User: The target is a bacterial response regulator receiver protein.

Target sequence: MTKKTKSVLIVDDNQQLRELVRLTLAFSEYQLHEAENAIEALQLIKQIRPDVILLDIMMPGDLNGLDVCAQIKSDPNIRDTRVIILSAKGQKMDLVAGDLVGADAYFVKPFSPISLLESIDGHAPPNRQW

Starting nanobody, numbered sequentially along the chain: EVQLVESGGGLVQPGGSLRLSCAASGSVFNIIVMAWYRQAPGKGRELVAGIYSNGDTRYADSVKGRFTISRDNAKNTLYLQMNSLRPEDTAVYYCAFLLRGRLRPGVLLYWGQGTLVTVSS

Modelled complex:
């Protein structure tokens, strides 16, 4: 029986951060994809149907990461996708909004590589810091 | 601009019932979720229940089976039916609406002023 490789979409406009996340995940057998903005992310989500999305809140353009999460969770065809939001330190209001839009986990940067890997695999507890 | 006004709080004996209402006024459109939060003295604000635009509901474990969230979309009004009330339900209850931003990216989170619920003998 062949195990399915978990697919992960990394959404962040910062190339250096995407590379850091890619290197963090390199020790695991994930199929990695990247997007630089919300519109590209939403298109890739429909094409790839990733198992997990690592989603930065602050991105340039008409939509940010909270908009992307809200759209994913409101669409019955894709709402099962696990959404992990990455945010800057100290944004308590973002935590409430993130939880309400249905984010599955919420990490404040900088984050522990081990904790991130556990959350991708579905073992991390729900975000309880809000 | 959106304004939220809660009503229906008060003093009730254990085992009693209350119905909270939250009326929204202003430019209320693109609602993602409407929710009730509560804050007991000396504690943080916690989610009680939420209802999403697609009708899905979410409840804190401590209130499941006792509280029911509902809405009237035509009136932009949110309700919380609270049954079998316990002293630990004593808190200020807040209404929160999360809307999709229209003219700029992100979501908009609005809070009401709160309504006090006291459950005591």
């Amino acid at each position: 029986m062949t195990k399915k490789t978990k697919s992960v979409l990394i959404v962040d406009d910062n190339q250096q951060l995407r590379e850091l996340v890619r290197l963090t995940l390199a020790f695991s057998e994930y199929q990695l994809h990247e997007a630089e903005n919300a519109i590209e992310a939403l298109q890739l989500i429909k094409q790839i149907r990733p198992d997990v999305i690592l989603l930065d809140i602050m991105m340039p353009g008409d939509l940010n990461g909270l908009d992307v999460c809200a759209q994913i969770k409101s669409d019955p065809n894709i709402r099962d996708t696990r959404v992990i939001i990455l945010s800057a330190k100290g944004q308590k209001m973002d935590l409430v909004a993130g939880d309400l839009v249905g984010a599955d986990a919420y990490f404040v940067k900088p984050f522990s590589p081990i904790s991130l890997l556990e959350s991708i695999d579905g073992h991390a507890p729900p975000n309880r810091q809000w | 601009e959106v304004q939220l006004v809660e009503s229906g709080g008060g003093l009730v004996q254990p085992g009693g019932s209350l119905r909270l209402s939250c009326a929204a006024s202003g430019s209320v459109f693109n609602i993602i979720v409407m929710a009730w939060y509560r804050q007991a003295p000396g504690k943080g604000r916690e989610l009680v229940a939420g209802i999403y635009s697609n009708g899905d509901t979410r409840y804190a474990d401590s209130v499941k089976g006792r509280f029911t969230i509902s809405r009237d979309n035509a009136k932009n009004t949110l309700y919380l039916q609270m049954n079998s009330l316990r002293p630990e339900d004593t808190a200020v209850y807040y209404c929160a609406f999360l809307l999709r931003g229209r003219l700029r990216p992100g979501v908009l989170l609005y809070w009401g002023q709160g309504t006090l619920v006291t459950v005591s003998s």

Advisor: All structures here are predictions, and computation rather than measurement decides whether a change strengthens binding, weakens it or leaves it alone.

User: What do I32L in CDR1 and Y52F in CDR2 do to the starting design?

Advisor: The pair is computed to be strongly unfavorable, so the start remains the reference. Binder I32 only grazes target A70, while Y52 hydrogen-bonds to the backbone of target L100. Phenylalanine lacks the hydroxyl for such a bond, a possible cause, but the variant has no reliable pose to inspect.

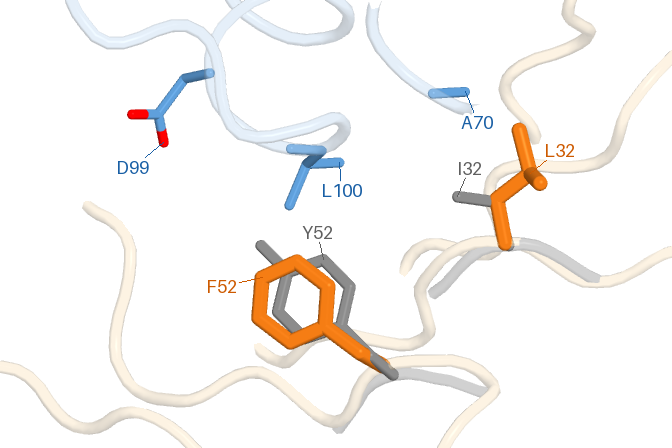
Y52F and I32L overlaid on the earlier pose near target A70, D99 and L100, with old side chains gray, new ones orange and target residues blue. Throughout, dashed lines are the polar contacts of just the one model drawn; the description keeps to bonds found in a majority of the models.

User: What about R58N in CDR2 with L109V in CDR3?

Advisor: These are also computed to be strongly unfavorable, and the binder's placement becomes uncertain. In the reference, R58 forms a salt bridge and a hydrogen bond with target D99, and L109 rests against target V96. Both replacements are shorter and may not reach those partners.

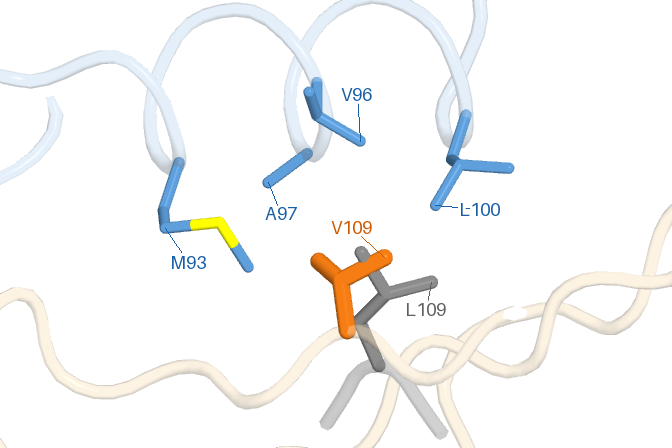
L109V beside target M93, V96, A97 and L100.

User: And V33T in CDR1 with P105K in CDR3?

Advisor: This trial is computed to be unfavorable. T33 meets target L100 as valine does, but K105 gives up proline's contact with target loop residues D62 and L63. The binder shifts: Y52 moves its hydrogen bond from target L100 to V101, and G106 loses its backbone bond to target D67. New contacts with target K73 and M93 apparently do not compensate.

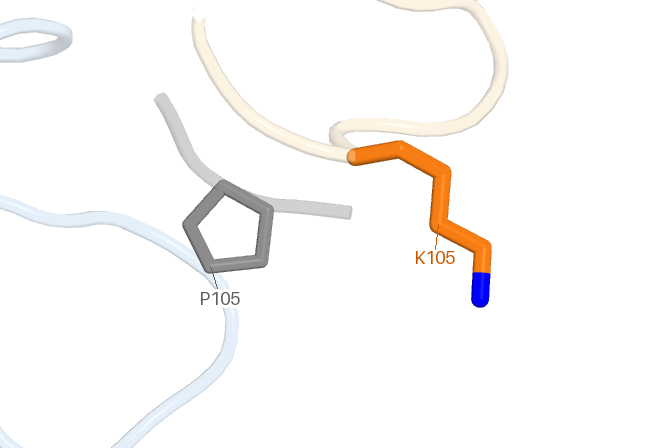
P105K with the old binder overlaid on the new pose and no target residue near enough to show.

User: How do I32Q, L98H and P105L fare?

Advisor: Together they are computed to be strongly unfavorable, with no dependable pose. L98, in CDR3, normally lies against target A97 and L100. A polar histidine may suit that hydrophobic helix face poorly, though the other changes could contribute.

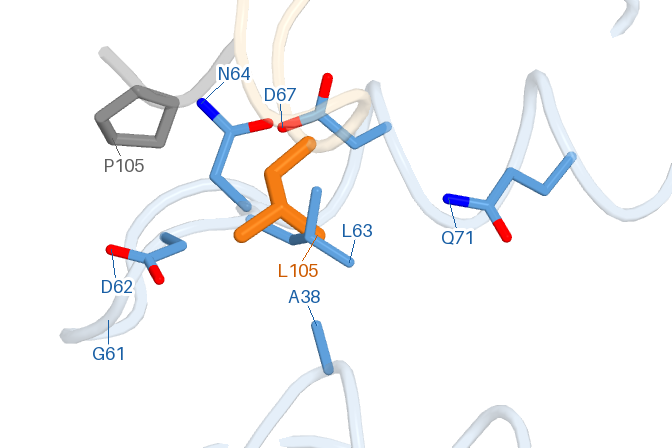
P105L overlaid on the earlier pose near target G61, D62, L63 and N64.

User: What happens with M34Q in CDR1, plus P105G and G106I in CDR3?

Advisor: The combination is computed to be favorable and becomes the reference. Position 34 has no stable target contact either way. G105 and I106 only brush the target around M58 and N64, giving up the earlier contacts with D62, L63 and D67. The binder shifts, and Y52 settles against target A70, K73 and S74, although its hydrogen bond to target L100 and the R58 salt bridge disappear. The gain may come from this reseating more than from the new side chains.

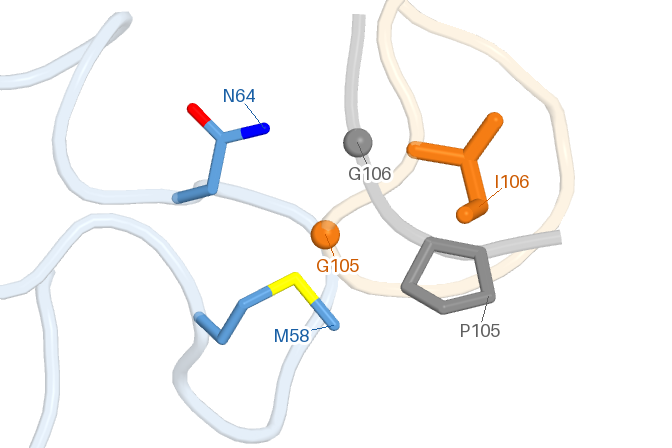
P105G and G106I near target M58 and N64, with the old binder overlaid on the new pose.

User: From there, what do Y52A and N54G in CDR2 do?

Advisor: They are computed to be strongly unfavorable, leaving no trustworthy pose. In the new reference, Y52 lies across target A70, K73, S74 and V101 and hydrogen-bonds to the V101 backbone. N54 bonds to both the side chain and backbone of target S74. Alanine and glycine remove the groups responsible, which probably unanchors CDR2.

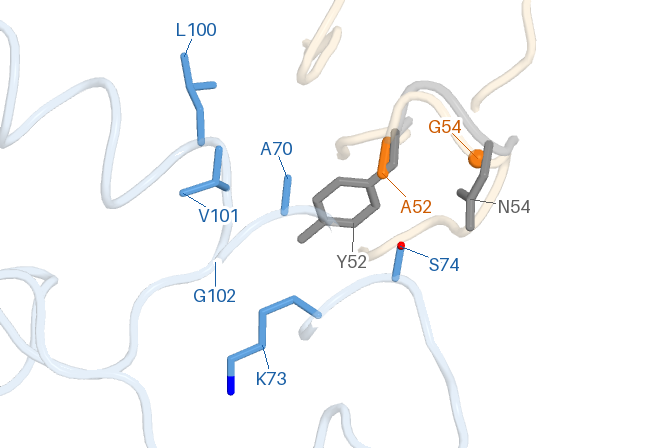
Y52A and N54G beside target A70, K73, S74 and V101.

User: And I32H, Y52N and V107L?

Advisor: This set too is computed to be strongly unfavorable, and its pose is unresolved. I32 sits lightly by target D67, A70 and V101, and V107, in CDR3, contacts target L66. Asparagine at 52 can hydrogen-bond but lacks tyrosine's reach and broad ring, a plausible though unisolated cause.

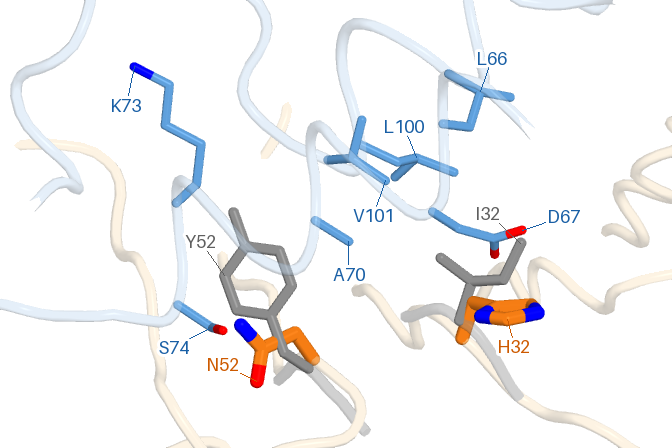
Y52N and I32H near target D67, A70, K73, S74 and V101.

User: What about L98W with L109F?

Advisor: The aromatic pair is computed to be strongly unfavorable. The reference leucines cover a hydrophobic patch, L98 at target A97 and L100, and L109 at target M93 and V96. Large rings may fit it badly, but no credible pose emerges to confirm that.

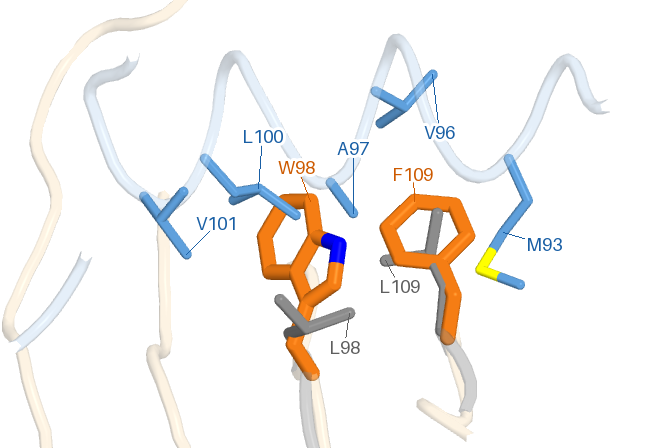
L98W and L109F overlaid on the earlier pose near target M93, V96, A97 and L100.

User: How about D56A in CDR2, with R104P and V107S in CDR3?

Advisor: This trial is computed to be strongly favorable and gives the new reference. A56 keeps the contact with target S74 while dropping aspartate's salt bridge to target R79. P104 only skims target G61, where arginine lies against P60 and G61. S107 trades valine's contact with target L66 for a hydrogen bond to target N64. That bond and a stiffer, proline-containing loop may both help, but their shares cannot be separated.

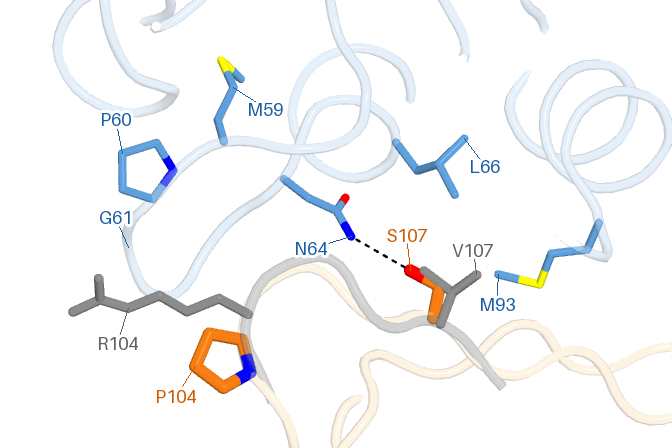
V107S and R104P near target P60, G61, N64 and L66.

User: What follows from Y52S with N54Q?

Advisor: The result is computed to be strongly unfavorable, with no well-defined pose. Serine cannot span the target surface from A70 to V101 as tyrosine does, and the longer glutamine may misplace the amide that bonds to target S74. Being polar seems insufficient here without the matching geometry.

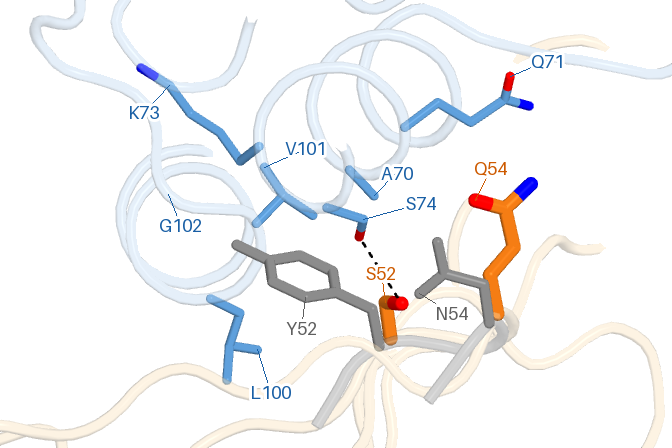
Y52S and N54Q beside target A70, K73, S74 and V101.

User: And S53G in CDR2 with G101S in CDR3?

Advisor: These changes are computed to be favorable and join the reference. Neither position holds a lasting target contact before or after, but binder R100 gains one with target L63. The effect may be indirect, through loop shape, since the changed residues' own contacts do not explain it.

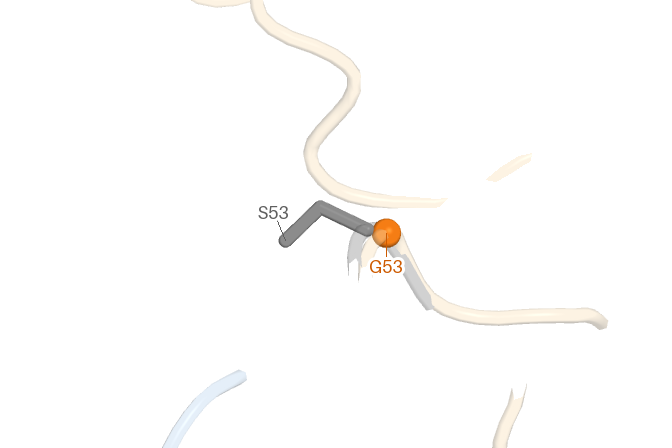
S53G, with no target residue near enough to show.

User: What do R58V and L109Y do?

Advisor: They are computed to be strongly unfavorable. R58 in the reference hydrogen-bonds to the backbone of target D99 and L100, whereas V58 merely brushes target R79. Y109 retains leucine's contacts with target M93, V96 and L100, though binder L98 loses target A97. Binder Y37 and A96 gain interactions with target L100, but losing arginine's bonds probably matters more.

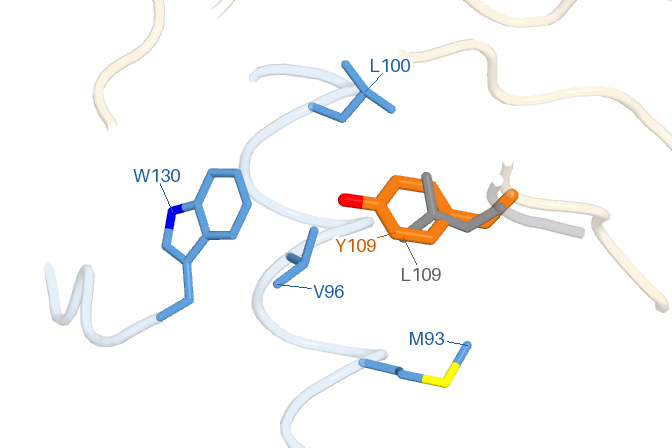
L109Y beside target M93, V96, L100 and W130.

User: How do the CDR3 changes A96F, L98I and P104N compare?

Advisor: As a group they are computed to be strongly unfavorable. Binder F96 presses against target V96 and L100, where alanine only grazes L100. I98 adds target L100 to its A97 contact, and N104 remains peripheral near target G61. Other contacts form too, but binder V33 loses target V101, Y37 its hydrogen bond to target D99, and L109 its contact with target V96. The added bulk may be displacing a better fit.

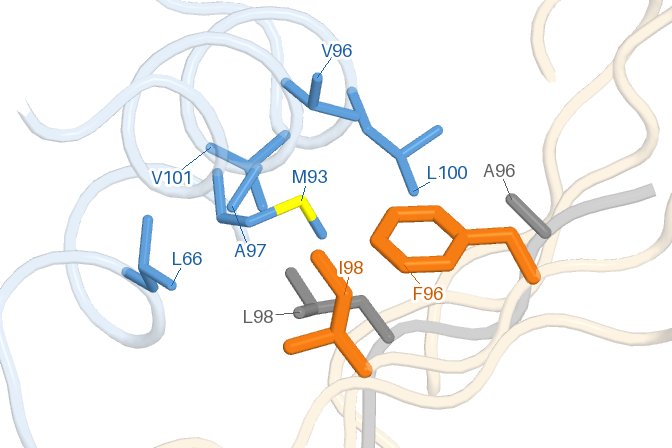
L98I and A96F near target V96, A97, L100 and V101.

User: What about A56T, R58L and L109Y?

Advisor: This combination is computed to be strongly unfavorable. T56 adds a hydrogen bond to the backbone of target S74, but L58 cannot make arginine's bonds and has no stable target contact. Y109 keeps target M93 and V96 while losing L100. As in the R58V trial, arginine's removal comes with L109Y, so either could be responsible.

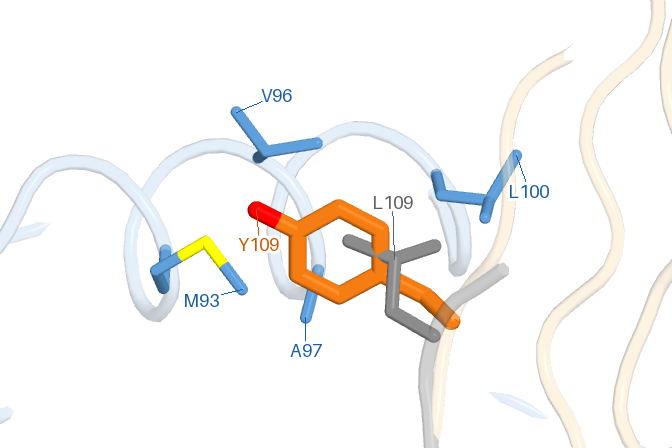
L109Y beside target M93, V96, A97 and L100.

User: And L98D, G105Y and L109I?

Advisor: These are computed to be unfavorable. D98 moves from target A97 to L100, putting a charge against a hydrophobic side chain, and I109 exchanges target M93 for A97. Y105 leans on target M58 and N64 but loses glycine's backbone hydrogen bonds to target D62 and N64. The S107 bond to target N64 and the R100 contact with target L63 also vanish, suggesting a looser grip on that loop.

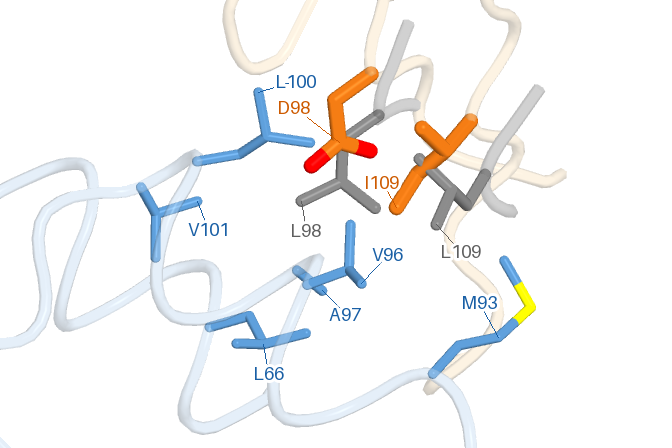
L109I and L98D near target M93, V96, A97 and L100.

User: What is the effect of N54D, R58F and L98I?

Advisor: It is computed to be strongly unfavorable. D54 still bonds to the side chain of target S74 but not to its backbone, plausibly because aspartate lacks asparagine's donor group. F58 only brushes target L100, without arginine's hydrogen bonds. I98 reaches target L100 as well as A97, which apparently cannot offset those losses.

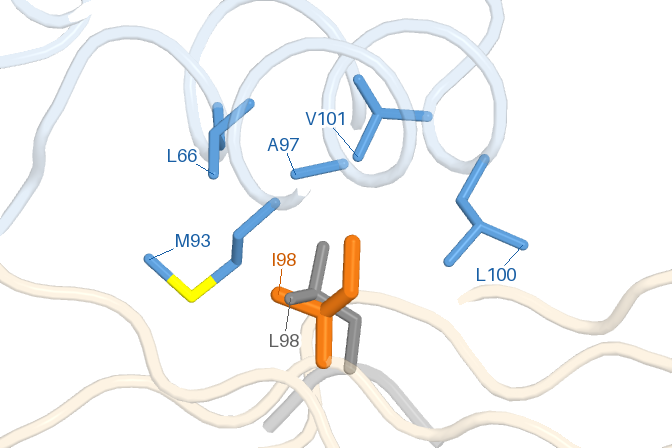
L98I near target M93, A97, L100 and V101.

User: And N54D with L98V and L109I?

Advisor: Strongly unfavorable is again the computed outcome. D54 loses the same backbone bond, V98 moves from target A97 to L100, and I109 meets target M93 and A97 while losing V96 and L100. Binder R58 also loses its bond to target L100, and R100 its contact with target L63. Even conservative changes seem to disturb the fit when combined.

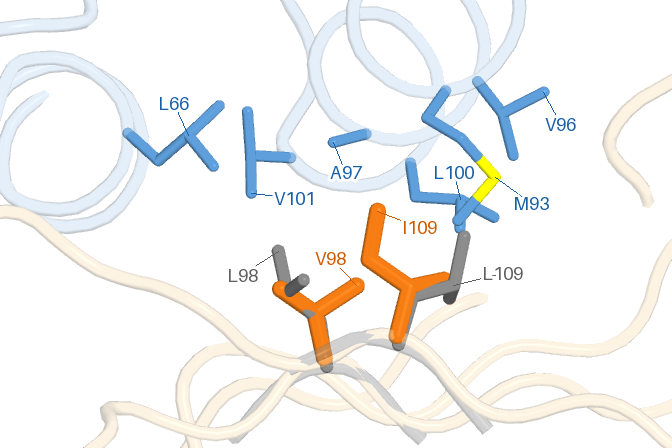
L109I and L98V near target M93, V96, A97 and L100.

User: Which design comes out best, and what does this target want?

Advisor: The best is the reference carrying M34Q, S53G, D56A, G101S, R104P, P105G, G106I and V107S. It is computed to be strongly favorable relative to the start, with a confidently predicted interface.

Its sequence: EVQLVESGGGLVQPGGSLRLSCAASGSVFNIIVQAWYRQAPGKGRELVAGIYGNGATRYADSVKGRFTISRDNAKNTLYLQMNSLRPEDTAVYYCAFLLRSRLPGISLLYWGQGTLVTVSS

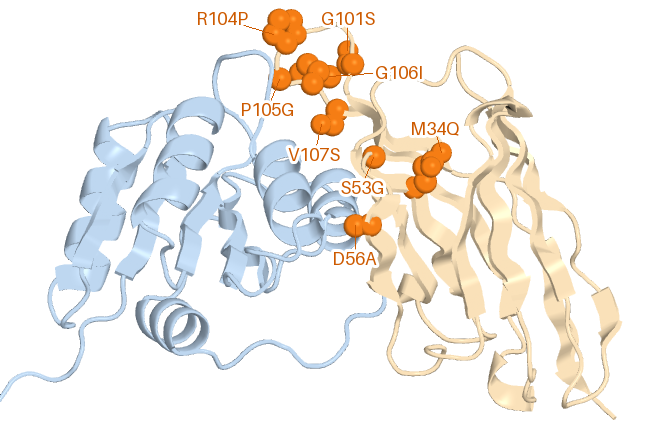
The final complex, with the target pale blue, the binder pale orange and side chains that differ from the start as orange spheres.

The predictions favor hydrophobic cover for the target's M93 to V101 helix, supplied by binder V33, Y37, L98, L109 and W111. Leucine is preferred at 98 and 109, where every trial with a smaller, branched, aromatic or polar replacement is computed to be unfavorable.

In CDR2, they favor tyrosine at 52 for its ring and its bond to target V101, asparagine at 54 for target S74, and arginine at 58 for the backbone of target D99 and L100. A small alanine serves at 56, without a salt bridge.

At the target's D62 to N64 loop, they favor small residues that hydrogen-bond, with glycine at 105 and serine at 107. Binder R100 lies against target L63 and pairs with D67.

The predictions argue against adding bulk at the hydrophobic patch or trading these hydrogen bonds for extra packing. Since every trial combines changes, each single-position preference remains an inference.